# Side-chain changes in a minibinder against Lotus japonicus chalcone–flavanone isomerase 2

Target, chalcone–flavanone isomerase 2: MALPSVTALQVENVAFPPTLIKPPASANTLFLGGAGERGLHIQDKFVKFTAIGIYLQDTAVPSLAVKWKGKPVDELTESVQFFRDIVTGPFEKFMQVTMILPLTGQQYSEKVSENCVAIWKHLGIYTDEEGKAIDKFVSVFKDQTFPPGSSILFTVLPKGSLAISFSKDGSIPEVESAVIDNKLLSEAVLESMIGAHGVSPAAKQSLASRLSELFKHHAEV

Starting minibinder, 66 residues: SSEDEEDAREVLRQVYQLRRAARDLARDIKDPEEKRELLEFFLGQIRGNIENYIRKRREREEEEEQ

Backbone model:
């Protein structure tokens, strides 16, 4: 099956190419599923911190189409289960998080960790193993700094691993900086972006729109 | 050391970027309390950036004393 044909996306000043060849820890070429900004509301202002690009293995299309082909984009965008199926799907994901405003590794990793723990508590699946995975996650970021234009890169492998890589110049390195072998963390990082309380509504809308279009071209059940 | 000088320049660039973002976002805020909360948020981000530099410099100095 040919790689899905998708367009590049621009979020703020950050360009996301339509495909990535063998990102760190992956043997596959991935396609751009969607992109959007992440920010925080402070009173009436939405302060944008990062641009997020979400890449998927080509097998995501037939996998998701079984249940979601033919659904209107608005239904997909509003469906918690649609995004849950992306998060837990048996295909690779790669998330590029590019800084719009500077962050320290401590600032980033503590906020993501808080979000992951909140997800696990709502789902009733938090254990000591997840706590150990959080400690490793925070330690990977401890001495990092992220000026605008630098990137944090996540590779989510179906076997339950999260590979973490860093880029100072927008290039994608060949080798990951760390790997954390915890399935729930690998899922929670992506769910913190596009889940029910995900920090990037724009990325959710982008994924729904672009995957809906790809499902139309996916022939025969 | 030249590594410390490069780190200091990078921290100052990031502080400038945060200050500029704060100025631009606050420019059109008329409510003084809303403006204060936004500015205090950015001051916290700047403080974190500087504290990170100080920690890295301190760790480097400790290694040099060995």
């Amino acid at each position: 099956m040919a790689l899905p044909s998708v367009t590049a996306l621009q979020v703020e000043n950050v360009a996301f190419p339509p495909t990535l060849i063998k990102p760190p820890a992956s043997a596959n070429t991935l396609f751009l599923g969607g992109a959007g900004e992440r920010g925080l509301h402070i009173q009436d202002k939405f302060v944008k911190f990062t641009a997020i690009g979400i890449y998927l293995q080509d097998t995501a299309v037939p996998s998701l189409a079984v249940k979601w082909k033919g659904k209107p984009v608005d239904e997909l965008t509003e469906s918690v289960q649609f995004f849950r199926d992306i998060v837990t799907g048996p295909f690779e994901k790669f998330m590029q998080v590019t800084m719009i405003l500077p962050l320290t590794g401590q600032q980033y990793s503590e906020k993501v960790s808080e979000n992951c723990v909140a997800i696990w508590k709502h789902l009733g699946i938090y254990t000591d193993e997840e706590g150990k995975a959080i400690d490793k996650f925070v330690s990977v970021f401890k001495d990092q700094t992220f000026p605008p234009g630098s990137s944090i890169l996540f590779t989510v492998l179906p076997k339950g691993s999260l590979a973490i890589s860093f880029s100072k110049d927008g290039s994608i390195p060949e080798v990951e900086s760390a790997v954390i072998d915890n399935k729930l963390l690998s899922e929670a990082v992506l769910e913190s972006m596009i889940g029910a309380h995900g920090v990037s509504p724009a990325a959710k809308q982008s994924l729904a729109s672009r995957l809906s279009e790809l499902f139309k071209h996916h022939a025969e059940v | 050391s030249s590594e410390d000088e490069e780190d200091a320049r990078e921290v100052l660039r990031q502080v400038y970027q945060l200050r500029r973002a704060a100025r631009d976002l606050a420019r059109d805020i008329k409510d003084p309390e809303e403006k204060r909360e936004l500015l205090e948020f950015f001051l916290g981000q700047i403080r974190g950036n500087i504290e990170n530099y100080i920690r890295k410099r301190r760790e480097r100095e400790e290694e040099e004393e060995q």

The site combined target strand residues I42, V47 and F49 with loops around L101–T104 and K142–P148. Binder helix 1 initially lay against target L101 and nearby prolines, while helix 2 ran from target Q43 and D44, across the hydrophobic strands, to K142 and D143.

All structures and binding outcomes here were computed, and none was measured experimentally. Each candidate was compared with the parent sequence, the best design up to that point.

## 1. L25H, A26G, Q45W

Predicted binding was much weaker with L25H, A26G and Q45W, and the binder had no reliable placement. Binder L25 had rested on target V47, Q45 had grazed the target, and A26 had no stable contact. A more polar side chain at 25 or a helix-loosening glycine may have contributed. The parent sequence stayed.

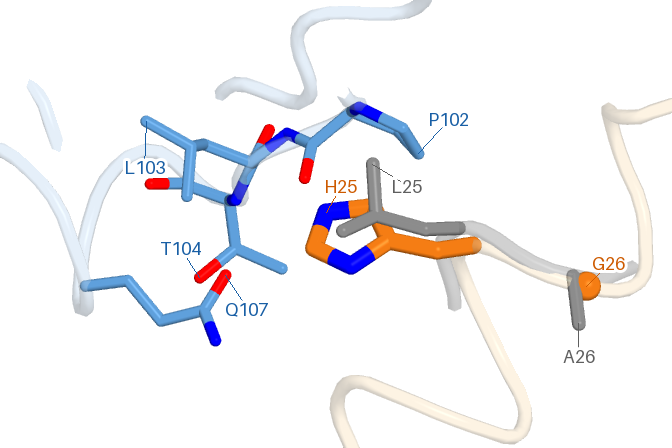
L25H and A26G near target P102, L103, T104 and Q107, with the parent overlaid on the new pose; old side chains are gray, new ones orange and target residues blue. In every panel, a dashed line is a polar contact in that particular model; the discussion ignores those that don't recur across predictions.

## 2. I29Y, L38Y, R55K

I29Y, L38Y and R55K brought a large predicted loss and were dropped. Binder I29 had touched target K45, L38 had met I42, and R55 had bonded to the K142 backbone and D143. The new pose was uncertain, so crowding by the tyrosines and lysine's more limited hydrogen bonding were only possible explanations.

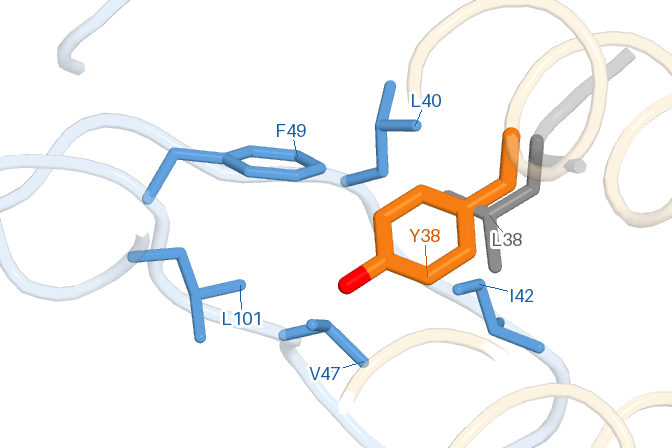
L38Y near target I42, V47 and F49, with the parent overlaid on the new pose.

## 3. Q45W

With Q45W alone, the modelled interaction became much weaker. The glutamine had only brushed target F49, L103 and Q107, and the tryptophan variant could not be placed with confidence. The large indole ring may have been hard to accommodate in this sequence, and the change was set aside.

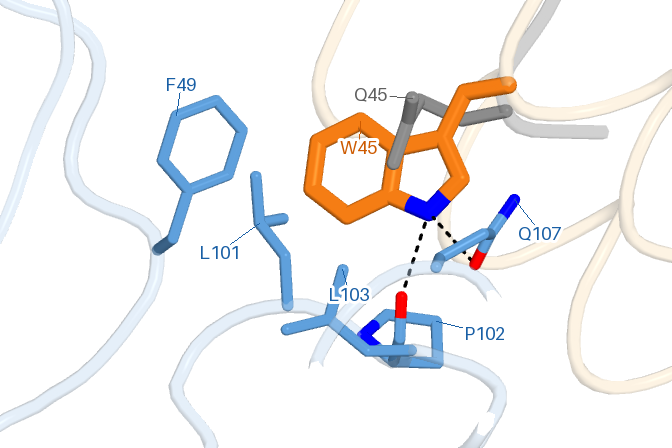
Q45W beside target F49, L101, P102, L103 and Q107.

## 4. Q14Y, E34D, Q45Y

The combination of Q14Y, E34D and Q45Y was computed to be highly unfavorable and was discarded. Binder Q14 had lain against target P102 and P147, and E34 against Q43, but no dependable pose remained. An aromatic residue at 45 again accompanied a loss, although either companion could have contributed.

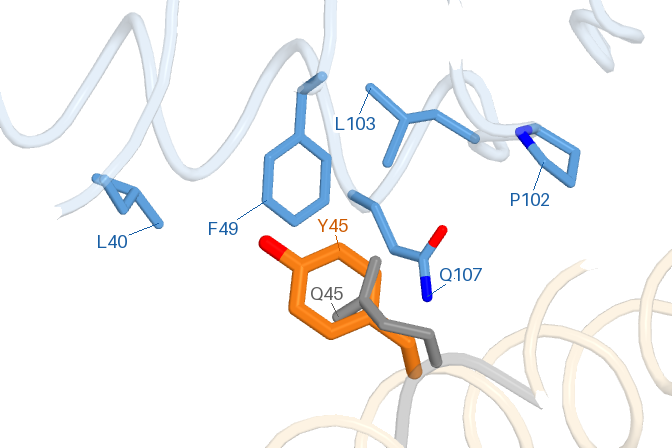
Q45Y beside target F49, P102, L103 and Q107.

## 5. K56M

K56M gave a predicted gain and entered the parent sequence. On helix 2, lysine had scarcely reached target D143, whereas methionine settled against it. A flexible, uncharged side chain apparently offered more through packing than the lysine had through its opposite charge.

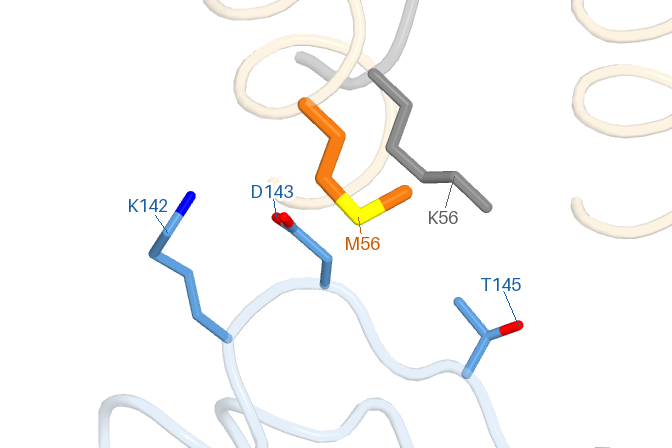
K56M with target K142, D143 and T145.

## 6. F41M, F42W

The predicted effect of F41M with F42W was strongly negative, so both phenylalanines stayed. Binder F41 had covered target L40, I42 and F49, while F42 had met V47 and L101. The replacements were also hydrophobic yet left the pose unresolved, suggesting that shape mattered on this patch.

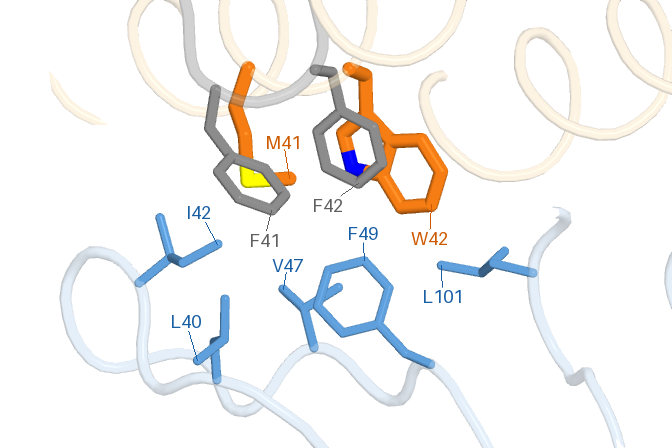
F41M and F42W with target L40, I42, V47, F49 and L101.

## 7. Q14M

Predicted binding was stronger with Q14M, which was carried forward. In the parent sequence, this helix 1 glutamine touched target P102, and methionine reached T145 and P147 as well. Its nonpolar chain plausibly suited the proline rings. Binder E10 also gained a hydrogen bond to target T145 and a salt bridge with K168, while binder Q45 lost a backbone hydrogen bond to target Q107.

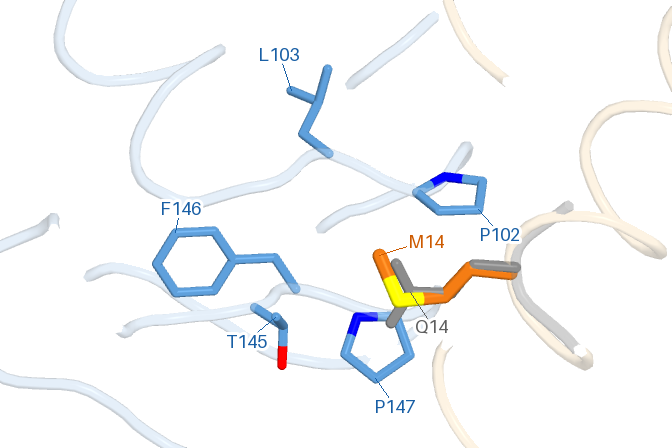
Q14M among target P102, T145 and P147.

## 8. A21V, F41V

A21V and F41V sharply weakened the modelled interaction and were not retained. Binder A21 had sat against target L101, and F41 against L40, I42 and F49. No trustworthy pose emerged. Valine might have been too bulky at 21 or too short at 41, and it generally suits helices poorly.

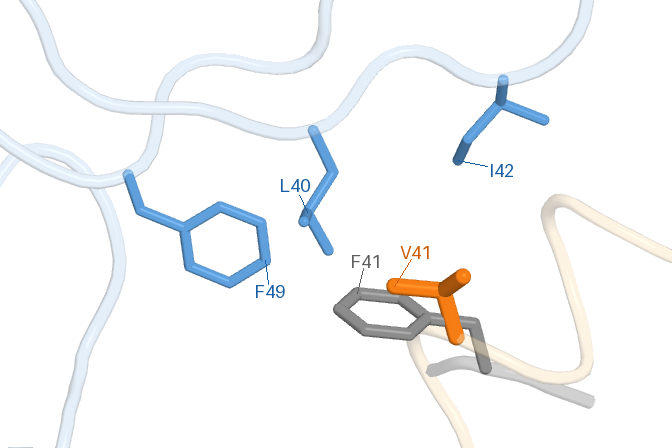
F41V with target L40, I42 and F49.

## 9. N49V, N52F

N49V and N52F left predicted binding about the same, and the parent sequence stood. Both helix 2 positions still touched target T104, and F52 extended to D143 and T145. Binder M14 traded target P147 for L103, E10 lost P147, and Q45 regained its bond to Q107. These shifts may have offset one another.

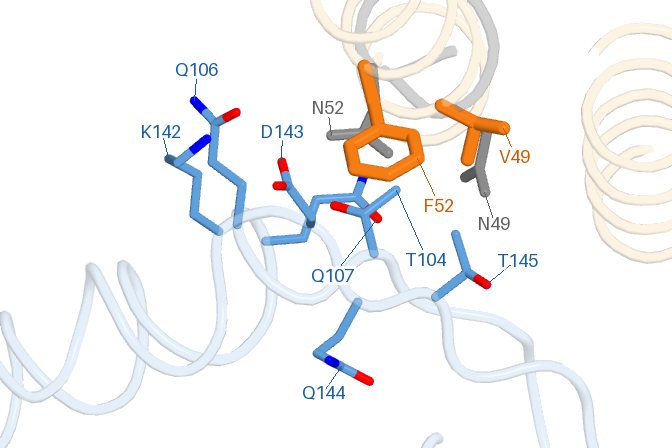
N52F and N49V near target T104, Q107, D143 and T145.

## 10. Q17H, A21L, M56N

A large predicted loss followed Q17H, A21L and M56N, and none was kept. Binder Q17 had contacted target P102 and P148, A21 had met L101, and M56 had met D143. With the new placement uncertain, crowding at 21 and removal of the helpful methionine were plausible but unseparated causes.

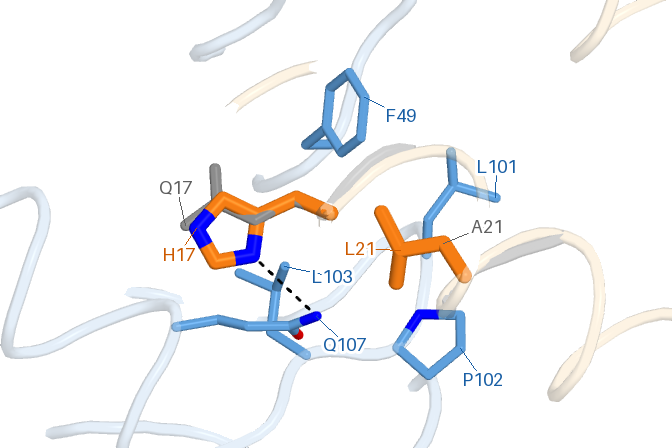
A21L and Q17H near target F49, L101 and P102, with the parent overlaid on the new pose.

## 11. Q17W, F42I, N52Y

Q17W, F42I and N52Y made predicted binding far weaker and were rejected. Binder Q17 had lain on target P102 and P148, F42 on V47 and L101, and N52 on T104. Adding rings at 17 and 52 while removing one at 42 may have spoiled the fit, but there was no reliable pose to inspect.

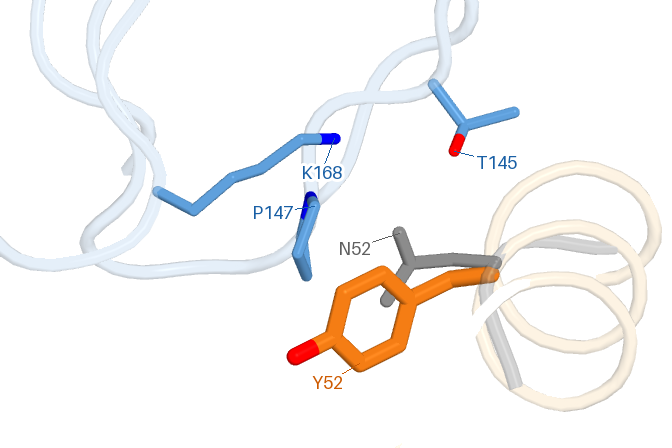
N52Y near target T145, P147 and K168, with the parent overlaid on the new pose.

## 12. M14Y, Q17V, E34A

Together, M14Y, Q17V and E34A were computed to be very unfavorable, leaving the parent sequence in place. Binder V17 and A34 kept their predecessors' partners, while Y14 held target P102 and P147 but lost T145. Binder E10 lost its contacts with target T145, P147 and K168. That disruption perhaps outweighed a new salt bridge from binder D28 to target K45.

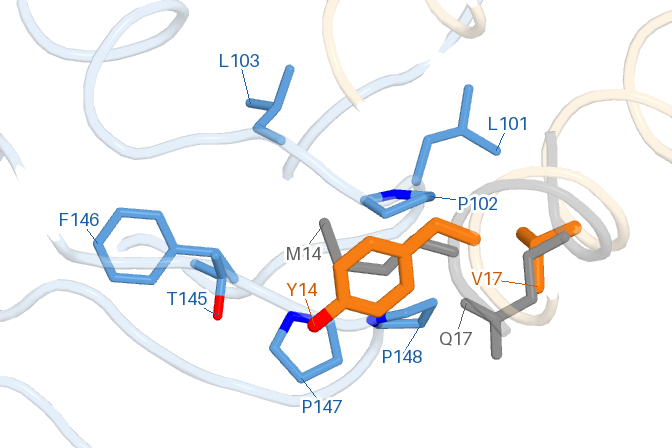
M14Y and Q17V with target P102, T145, P147 and P148.

## 13. E34K, N52D, E61A

E34K, N52D and E61A yielded a slight predicted gain, and all were adopted. Binder K34 still touched target Q43 and added a salt bridge to D44. Binder D52 kept its packing on target T104, hydrogen-bonded to it and reached Q106. Position 61 had no stable contact before or after. Loss of the salt bridge between binder R55 and target D143 may have limited the benefit.

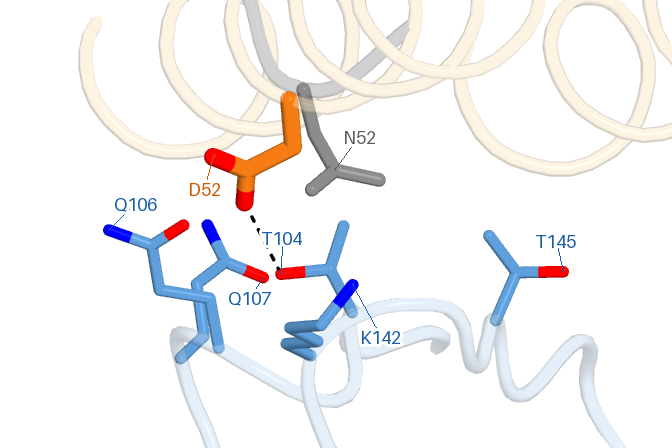
N52D with target T104, Q106 and K142.

## 14. Y53F

The predicted effect of Y53F was essentially neutral, and tyrosine was retained. Neither ring at this helix 2 position made lasting contact with the target, which probably explains why removing the hydroxyl mattered so little.

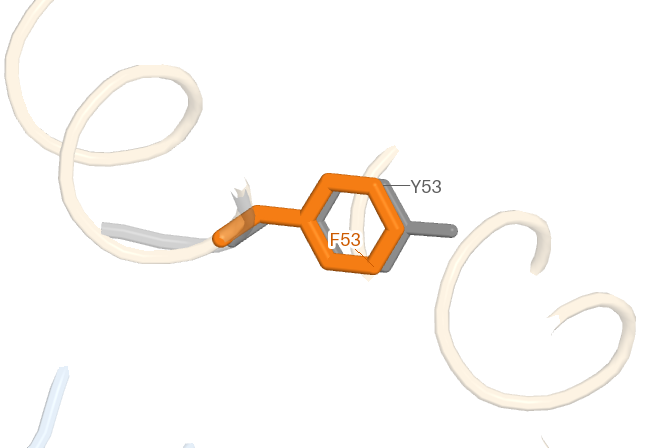
Y53F, with no target residue close enough to draw.

## 15. D28Y, E37H, D52N

The modelled interaction was far weaker after D28Y, E37H and D52N, which were dropped. Binder D28 had skimmed target K45, while E37 and D52 had hydrogen-bonded to target Q43 and T104, respectively. The new pose was unreliable. Earlier parent sequences had tolerated N52, which cast some suspicion on the other changes.

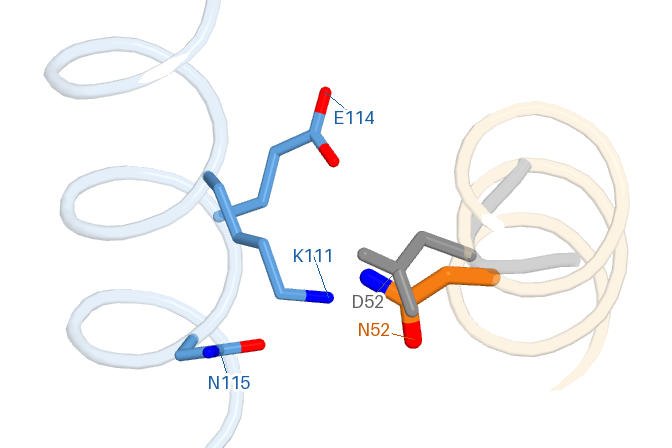
D52N near target K111, E114 and N115, with the parent overlaid on the new pose.

## 16. E10L, E37K, I54E

Predicted binding weakened with E10L, E37K and I54E, so the parent sequence stayed. Binder L10 only grazed target T145 and P147, lacking glutamate's hydrogen bond and its salt bridge to K168, a likely cost. Binder K37 touched target Q43 without the former hydrogen bond, and position 54 remained out of steady contact. Elsewhere, binder F42 lost target L101, while R13 gained P147, M14 gained L103 and R55 paired with D143 again.

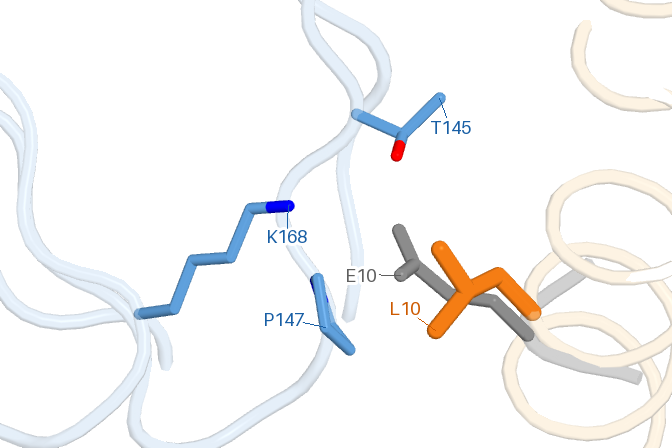
E10L with target T145, P147 and K168.

## 17. E6A, E37K, E51R

E6A, E37K and E51R were computed to be favorable and joined the parent sequence. Binder K37 again lay against target Q43 without a hydrogen bond, and R55 recovered its D143 salt bridge despite nearing the like-charged K142. Positions 6 and 51 had no steady contacts, so the interface explained the gain only partly. Reduced negative charge may have helped, and E37K now seemed a less likely cause of the previous loss.

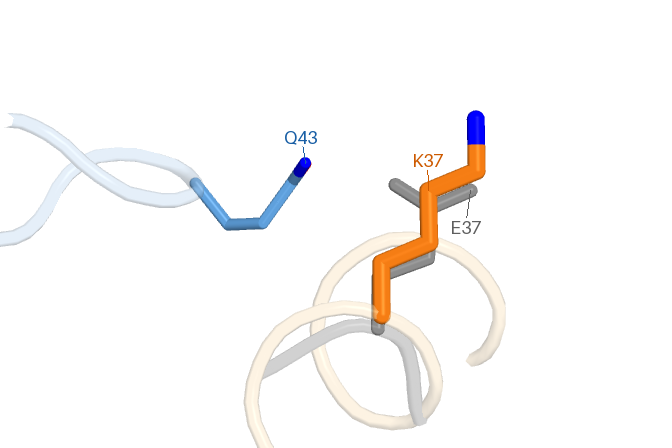
E37K beside target Q43.

## 18. Q45W, N49V

With Q45W and N49V, predicted binding became slightly stronger, and both were kept. Binder W45 preserved the backbone hydrogen bond to target Q107, nestled against F49, L101 and L103, and hydrogen-bonded to the P102 backbone. Binder V49 still touched target T104 but lacked asparagine's bond to Q107. Binder M14, F41 and F42 lost contact with target F146, L40 and L101, respectively.

Q45W alone had caused a large predicted loss in candidate 3. The neighboring valine, the changes adopted since, or both may have allowed the indole to fit.

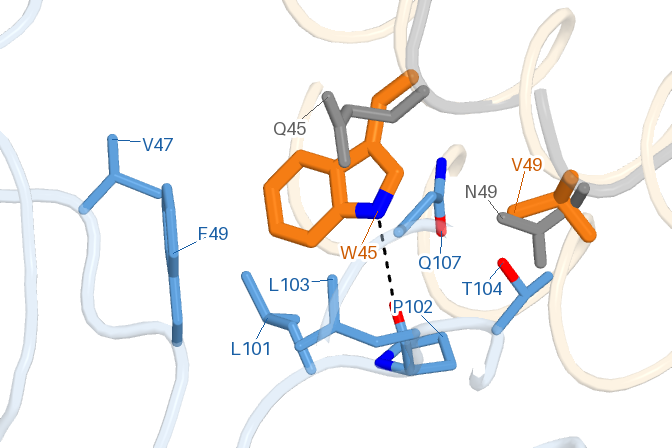
Q45W and N49V with target F49, L101, P102, L103, T104 and Q107.

## The final design and what the predictions favor

Candidate 18 was the best overall, with a confidently modelled interface and far stronger predicted binding than the start. It carried E6A, Q14M, E34K, E37K, Q45W, N49V, E51R, N52D, K56M and E61A.

Final sequence: SSEDEADAREVLRMVYQLRRAARDLARDIKDPEKKRKLLEFFLGWIRGVIRDYIRMRRERAEEEEQ

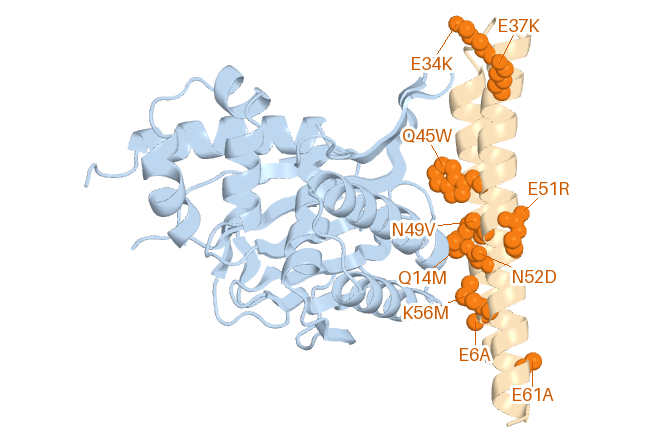
The final complex, with the target pale blue, the binder pale orange and side chains that differ from the start as orange spheres.

The predictions favored a closely fitted hydrophobic center: binder L25, L38, F41 and F42 over the target strands, a small A21 against target L101, and L18 and Q17 against P102. Methionines at binder 14 and 56 had the clearest support, since each gave a predicted gain alone. Tryptophan at 45 was favored only alongside V49 in the later sequence.

Around that center, the favored designs paired binder E10 with target T145 and K168, K34 with D44, D52 with T104, R55 with D143, and E59 with K142, although none of these was tested in isolation. The predictions argued against combinations that enlarged binder A21, replaced F41 or F42, put tyrosine at 14 or 38, or removed the acid at 10.